A surface that mixes greasy leucine, isoleucine and methionine side chains with amides and charges poses a chemical problem: how can a binder cover the nonpolar parts without stranding polar groups away from water? Here that surface is a largely helical patch on a bacterial protein, the cytotoxic translational repressor of a toxin-antitoxin stability system, and the binder is a nanobody. All structures and binding outcomes below come from computation, with none measured at the bench.

Target sequence: MWHLNKVTASFTAHLPRAAQNNFDTFQNAIHNLGIHPRDAAQMLGSADYKRLGTSDQYQIRLSGSERATFLVDTATRTVTILQVGGHT

Starting nanobody: QVQLQESGGGLVQAGGSLRLSCAASGRDSGFYAMAWFRQTPGKEREFVAAISLREGKTLYADSVKGRLTISRGNAKNTVSLQMNVLKPDDTAVYYCAAMEEWPPRPNMYWGQGTQVTVSS

Modelled complex:
């Protein structure tokens, strides 16, 4: 149902293991199971799923210092990954 | 309205097996995925396994791969968790969750939990 697009994603060069594991859980829930990104974020514990101040842009916490940002397009049911890693 | 009922928890020795079951009621359709989580006192709830109800595709946390198996039950909106080669670290309250698909908003429903205790 829901799809994930990483074609233009920017990945931090050395993502800590905990953040990588959480991102893998997040992306696989969306890509493999077709789960909505808000439900996928629930699988990460305290992911702090929130919309940023731009239309359709969202953020989750991967670890204490690492974040991922993405677009959520409800019409196409597509999550477009923007940035994986880094602090906002 | 929506209720999730877990069963199958209990006390088991290390190396043993348990099978947990969960049934979601109060809705004949509309769930698209179900999952198991677990929680130990003082820790955040941890993802264990998930399954898509339509396709049967699965996802596992790394800590449980190869030992725990999620599957769809015979009845609609039912899942089970086969737990093999249990370790003391698997001791936790296990929660079933069911996911209702968008729109207007995704909702995750939770059971009350079933205790699994693994003694050494």
């Amino acid at each position: 149902m829901w799809h994930l697009n990483k074609v233009t994603a920017s990945f931090t060069a050395h993502l800590p293991r905990a953040a990588q594991n959480n991102f893998d859980t997040f992306q696989n829930a969306i890509h493999n199971l077709g789960i909505h990104p808000r439900d996928a974020a629930q699988m990460l514990g305290s992911a702090d799923y929130k919309r940023l101040g731009t239309s359709d842009q969202y953020q989750i916490r991967l670890s204490g210092s690492e974040r991922a940002t993405f677009l959520v397009d409800t019409a196409t049911r597509t999550v477009t990954i923007l940035q994986v890693g880094g602090h906002t | 309205q929506v209720q999730l009922q877990e069963s199958g928890g209990g006390l088991v020795q290390a190396g043993g097996s348990l099978r947990l079951s969960c049934a979601a009621s109060g809705r004949d359709s509309g769930f698209y995925a179900m999952a198991w989580f677990r929680q130990t006192p003082g820790k955040e709830r941890e993802f264990v396994a998930a399954i898509s109800l339509r396709e049967g595709k699965t996802l596992y946390a790394d800590s449980v791969k190869g030992r725990l198996t999620i599957s769809r039950g015979n009845a609609k909106n039912t899942v089970s968790l086969q737990m093999n080669v249990l370790k003391p670290d698997d001791t936790a309250v296990y929660y079933c969750a069911a996911m209702e698909e968008w729109p207007p908003r995704p909702n995750m429903y939770w059971g009350q939990g079933t205790q699994v205790t693994v003694s050494s």

Numbering runs sequentially along each chain, without an antibody scheme. Every swap is made in the binder's best design so far, the template, which changes only when a variant outranks it.

Q: What does P106W do in the binder's CDR3 loop?

A: It ranks worse. Proline rests against target H36, and tryptophan keeps that contact while reaching target W2 and T74. The wider reach doesn't explain the result; perhaps the loop misses proline's rigidity.

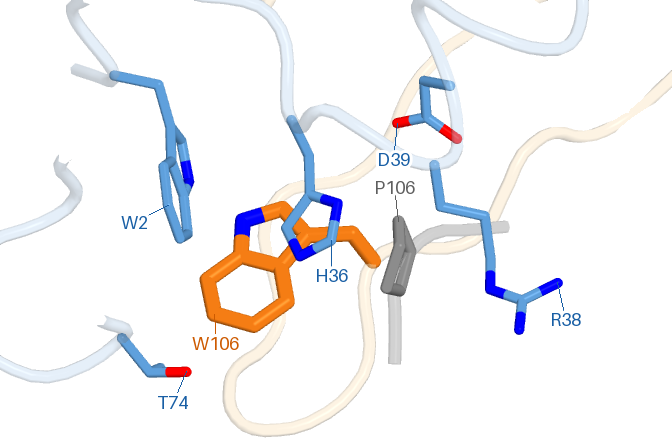
P106W near target W2, H36, R38, D39 and T74, with the old side chain gray, the new one orange and the target's residues blue. These views use one predicted model apiece and draw its polar contacts as dashes; the description keeps to bonds found in a majority of the models.

Q: How about L59I in CDR2 together with P106L?

A: The calculation strongly disfavors the pair. Binder L59 lies against target N28, A29 and L33, and P106 against target H36, but the variant cannot be placed reliably. Either isoleucine's different branching or the missing proline could be responsible.

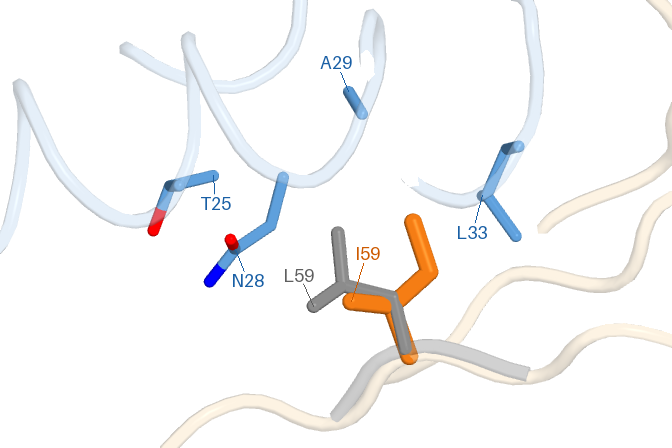
L59I laid onto the earlier design's pose, with target T25, N28, A29 and L33.

Q: What follows from A33L in CDR1 plus K57Y in CDR2?

A: This variant ranks far worse. Binder A33 sits against target I35, while K57 grazes target N32 and L33. With both enlarged, no dependable pose emerges; crowding is plausible, though neither swap is isolated.

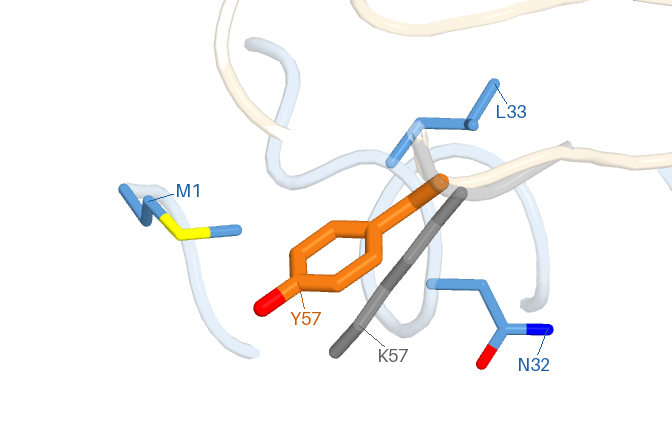
K57Y with target M1, N32 and L33.

Q: And K57Q alone?

A: It is disfavored by the calculation. Glutamine gives up the positive charge and brushes target N32 and L33 just as lysine does, so the contacts leave the decline unexplained.

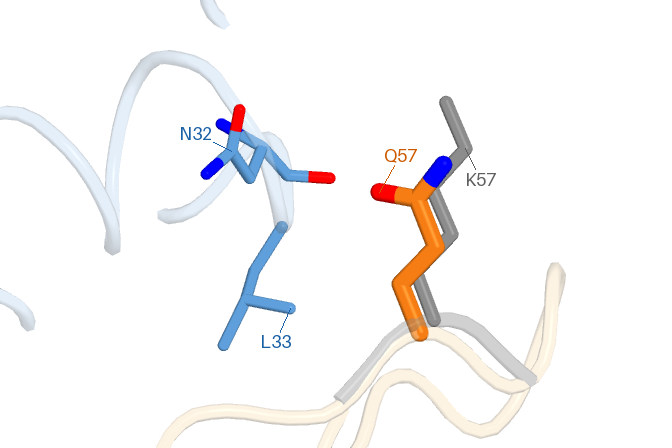
K57Q beside target N32 and L33.

Q: Where does A50K, in CDR2, rank?

A: Far worse than the template. Alanine lightly touches target L33 and M43, and with lysine the pose becomes uncertain. A long, charged side chain probably fits poorly beside these nonpolar residues.

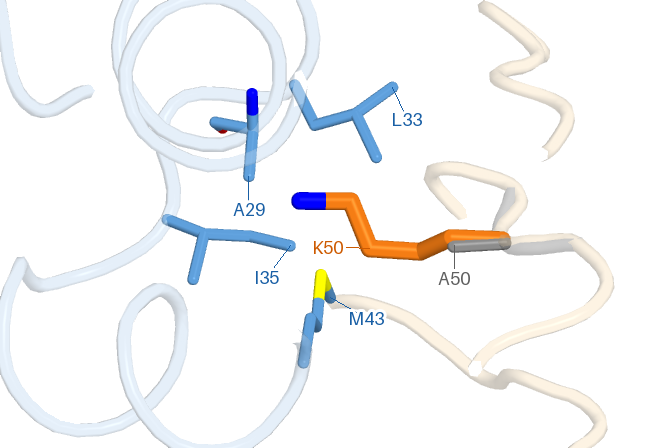
A50K laid onto the earlier design's pose, with target A29, L33, I35 and M43.

Q: What happens with E100Y in CDR3?

A: The calculation favors it, and it becomes the template. Neither glutamate nor tyrosine keeps steady contact with the target. Any benefit is presumably indirect, perhaps through loop shape or the removal of a negative charge.

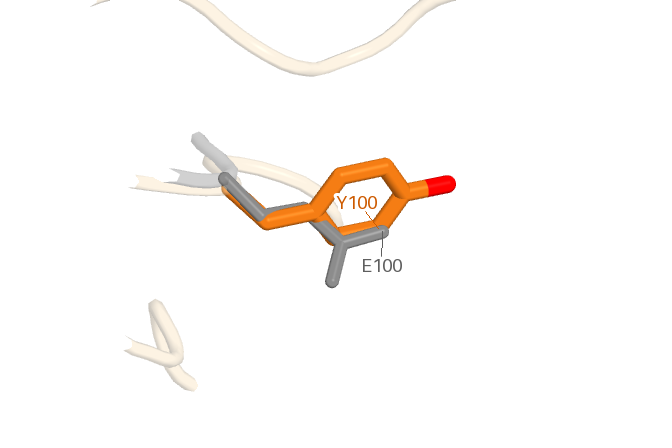
E100Y, with no target residue close enough to be drawn.

Q: How does A50Q fare?

A: It ranks far worse. Alanine's light contact with target L33 and M43 gives way to an unreliable pose. Glutamine is neutral, so charge alone seems not to be the trouble at this position.

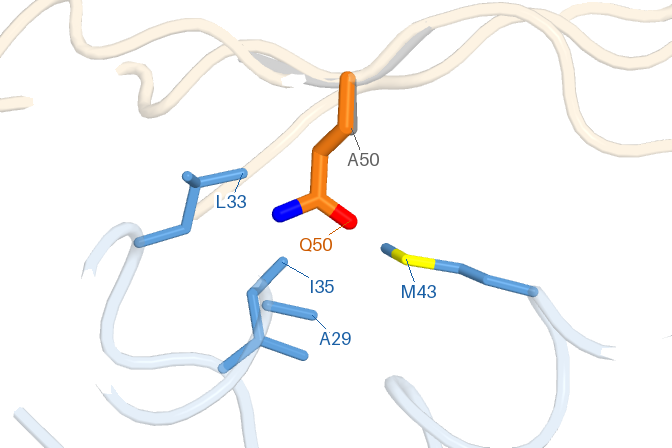
A50Q laid onto the earlier design's pose, with target A29, L33, I35 and M43.

Q: What of Y32S in CDR1 combined with P106L?

A: Together they are strongly disfavored. Binder Y32 leans on target I35 and hydrogen-bonds to target D39 and the H36 backbone, whereas serine only skims target L33 and I35. Leucine at 106 trades target H36 for a faint touch on R38. The pose shifts, pulling binder A33 off target I35 and binder L59 off target L33. The lost hydrogen bonds may matter, but P106L also appears in an earlier low-ranking pair.

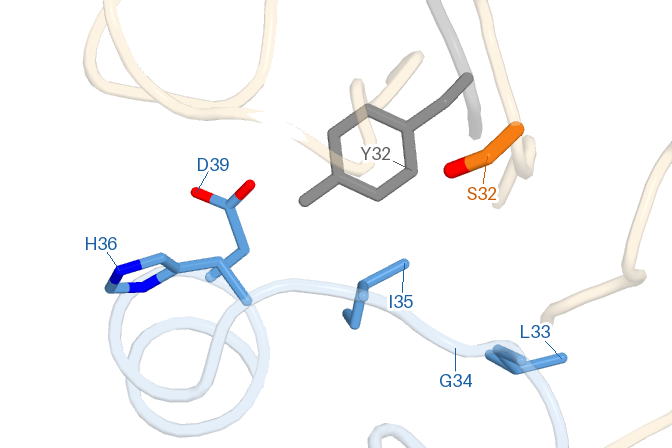
Y32S with target L33, G34, I35, H36 and D39.

Q: Does K57S change the ranking?

A: It ranks about the same, so the template keeps lysine. Serine grazes target N32 and L33 as lysine does. The charge therefore looks dispensable here, and its loss is an unlikely explanation for glutamine's result.

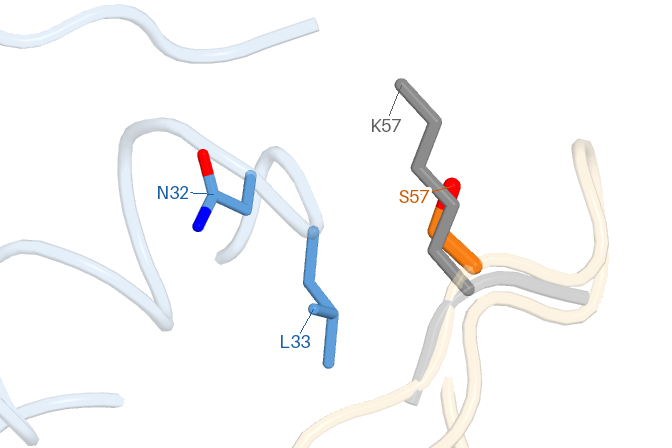
K57S beside target N32 and L33.

Q: What does the calculation make of A50N?

A: It strongly disfavors the swap. Asparagine presses on target L33 and M43 where alanine only brushes them, but binder M99 loses its contact with target M43. All the replacements at 50 are larger and more polar than alanine, so crowding or burial of a polar group could account for them.

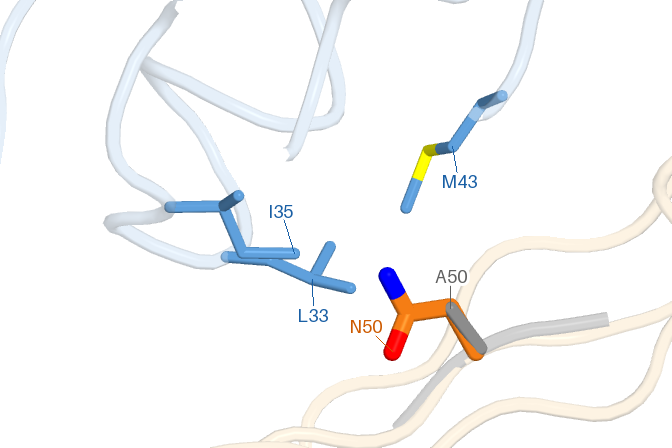
A50N with target L33, I35 and M43.

Q: Suppose E55G in CDR2 accompanies M99A in CDR3?

A: The variant ranks far worse. In the template, binder E55 lies against target M1, and binder M99 spans target I35, D39 and M43. Trimming both leaves no trustworthy pose. Losing methionine's nonpolar cover is a plausible cause, but glycine may also loosen CDR2.

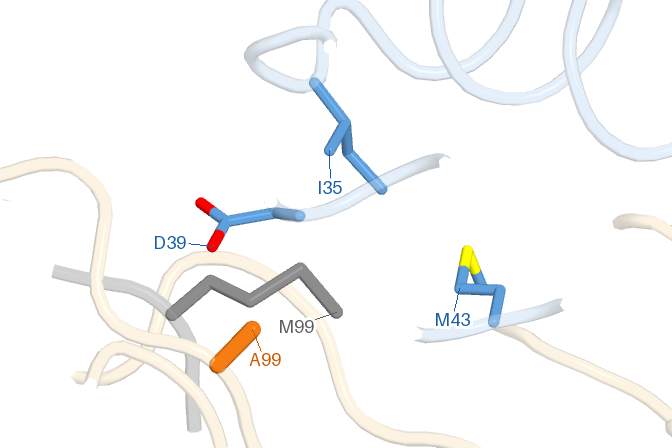
M99A with target I35, D39 and M43.

Q: How do L59M and E101Q, in CDR2 and CDR3, do together?

A: They are heavily disfavored by the calculation. Binder L59 fits against target N28, A29 and L33, and E101 forms a salt bridge with target R77. Methionine is more flexible and glutamine lacks the charge; the pose turns uncertain, and either could be the reason.

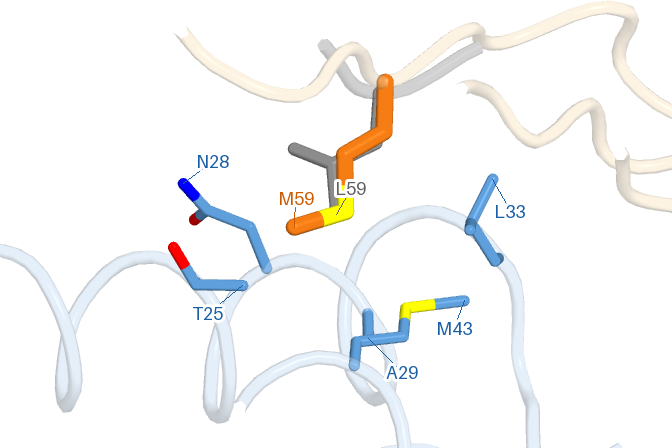
L59M with target T25, N28, A29, L33 and M43.

Q: What about Y32R in CDR1 with N107L in CDR3?

A: This pair ranks better, and both swaps join the template. Arginine gives up tyrosine's hydrogen bonds to target H36 and D39, instead lying along target M1, G34 and I35 and bonding to the target's L33 backbone. Leucine at 107 settles against target R38, where asparagine only grazes target D39.

Elsewhere, binder A50 and S52 close onto target L33, and K57 onto target N32, while binder A33, F47 and E55 ease away from target I35, T25 and M1, respectively. The gain may reflect this whole rearrangement, and neither swap can claim it alone.

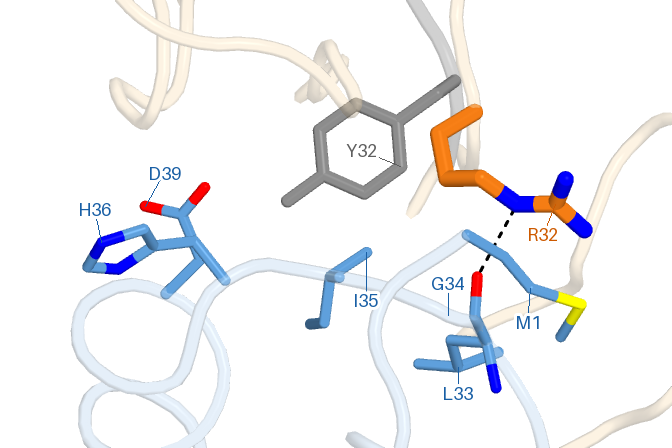
Y32R with target M1, L33, G34, I35, H36 and D39.

Q: Now what does R32L do?

A: It ranks far worse. Arginine's contacts with target M1, G34 and I35 give way to an unresolved pose. Leucine's side chain cannot hydrogen-bond to the target's L33 backbone, suggesting that this position needs reach and a donor, which tyrosine and arginine both offer.

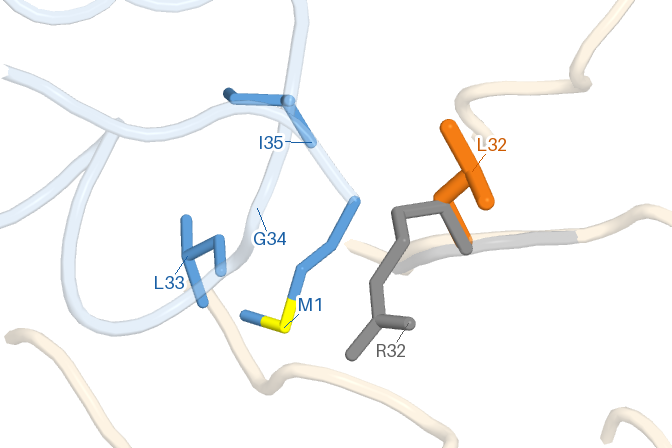
R32L laid onto the earlier design's pose, with target M1, L33, G34 and I35.

Q: How is A33F received in CDR1?

A: The calculation strongly disfavors it. Binder A33 now only brushes target L33 and I35, yet with phenylalanine the complex cannot be modelled reliably. Light contact apparently does not imply room for a ring.

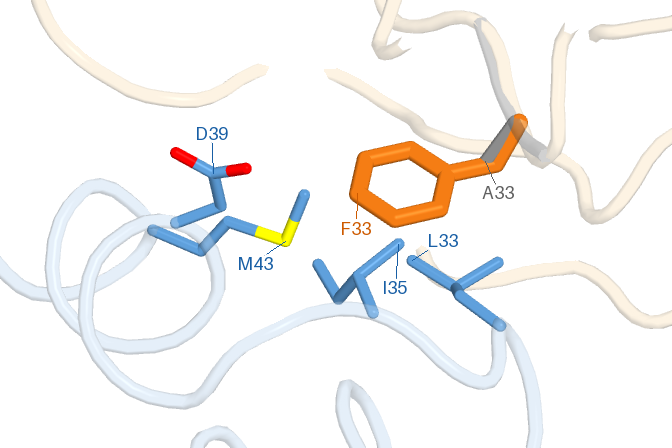
A33F laid onto the earlier design's pose, with target L33, I35, D39 and M43.

Q: What comes of W102D in CDR3?

A: It is favored by the calculation and carried forward. Tryptophan, by now resting against target R77, gives way to an aspartate that forms a salt bridge with it. An opposite charge seems to suit this arginine better than an aromatic ring.

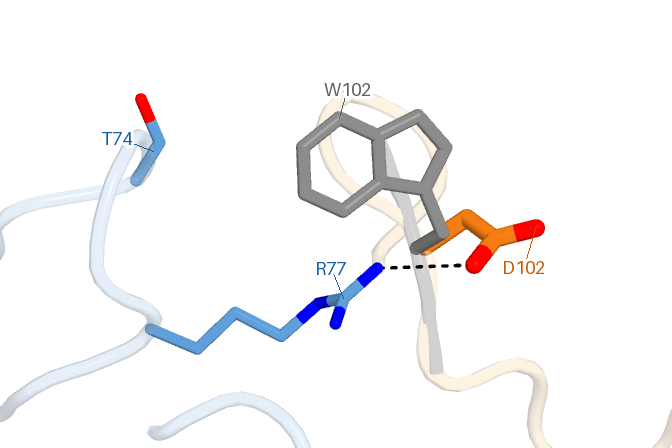
W102D with target T74 and R77.

Q: Where does S52K, in CDR2, land?

A: It ranks far worse. Serine nestles against target L33, and lysine yields no reliable placement. Its length or its charge may be hard to accommodate beside that leucine.

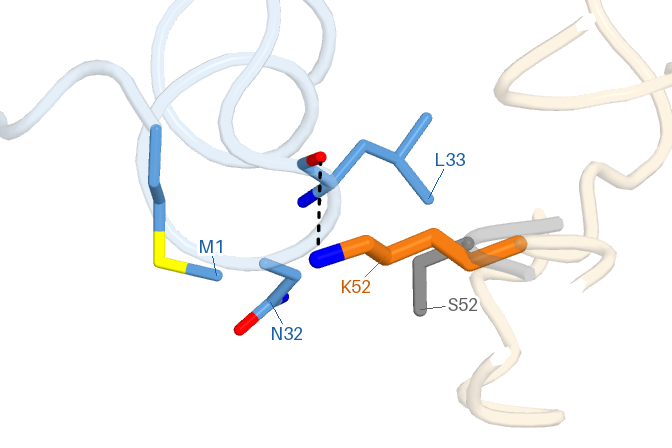
S52K with target M1, N32 and L33.

Q: And S52F?

A: This swap is strongly disfavored too. Serine's fit against target L33 again gives way to an uncertain pose. Since charged and nonpolar replacements both fare poorly, size is the likelier obstacle.

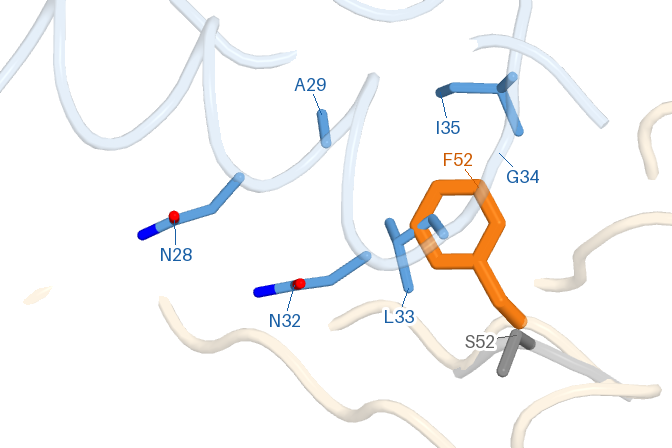
S52F laid onto the earlier design's pose, with target N28, A29, N32, L33, G34 and I35.

The best design overall carries Y32R, E100Y, W102D and N107L. It ranks far better than the start, and its interface is predicted with confidence.

Final nanobody: QVQLQESGGGLVQAGGSLRLSCAASGRDSGFRAMAWFRQTPGKEREFVAAISLREGKTLYADSVKGRLTISRGNAKNTVSLQMNVLKPDDTAVYYCAAMYEDPPRPLMYWGQGTQVTVSS

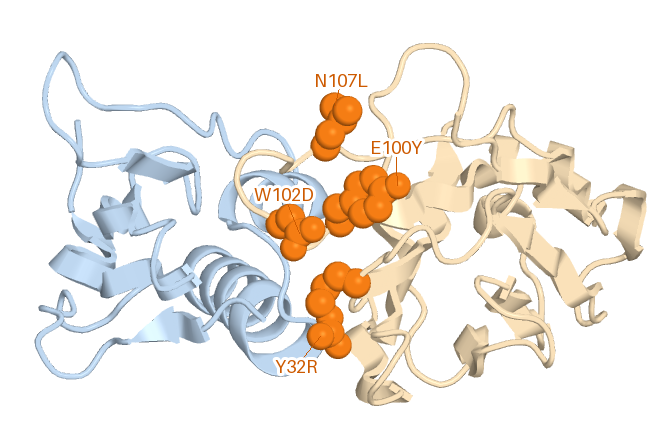
The whole final complex, with the target pale blue, the binder pale orange and side chains that differ from the start as orange spheres.

The predictions favor close nonpolar cover of target L33, I35 and M43, supplied chiefly by binder L59, M99 and framework F47, with binder F37 and M108 against target Q42. They favor a long hydrogen-bond donor at binder position 32, where arginine reaches the target's L33 backbone, and acidic side chains at 101 and 102 facing target R77. Tyrosine at 100 is favored without steady contact, while leucine at 107 is supported only as part of a pair.

They argue for keeping binder positions 33, 50 and 52 small, and against bulk there, polar replacements at 50, leucine at 32, glutamine at 57 or tryptophan in place of P106. The case for retaining L59, M99 and E101 rests on their modelled contacts and on paired swaps, so it is less certain.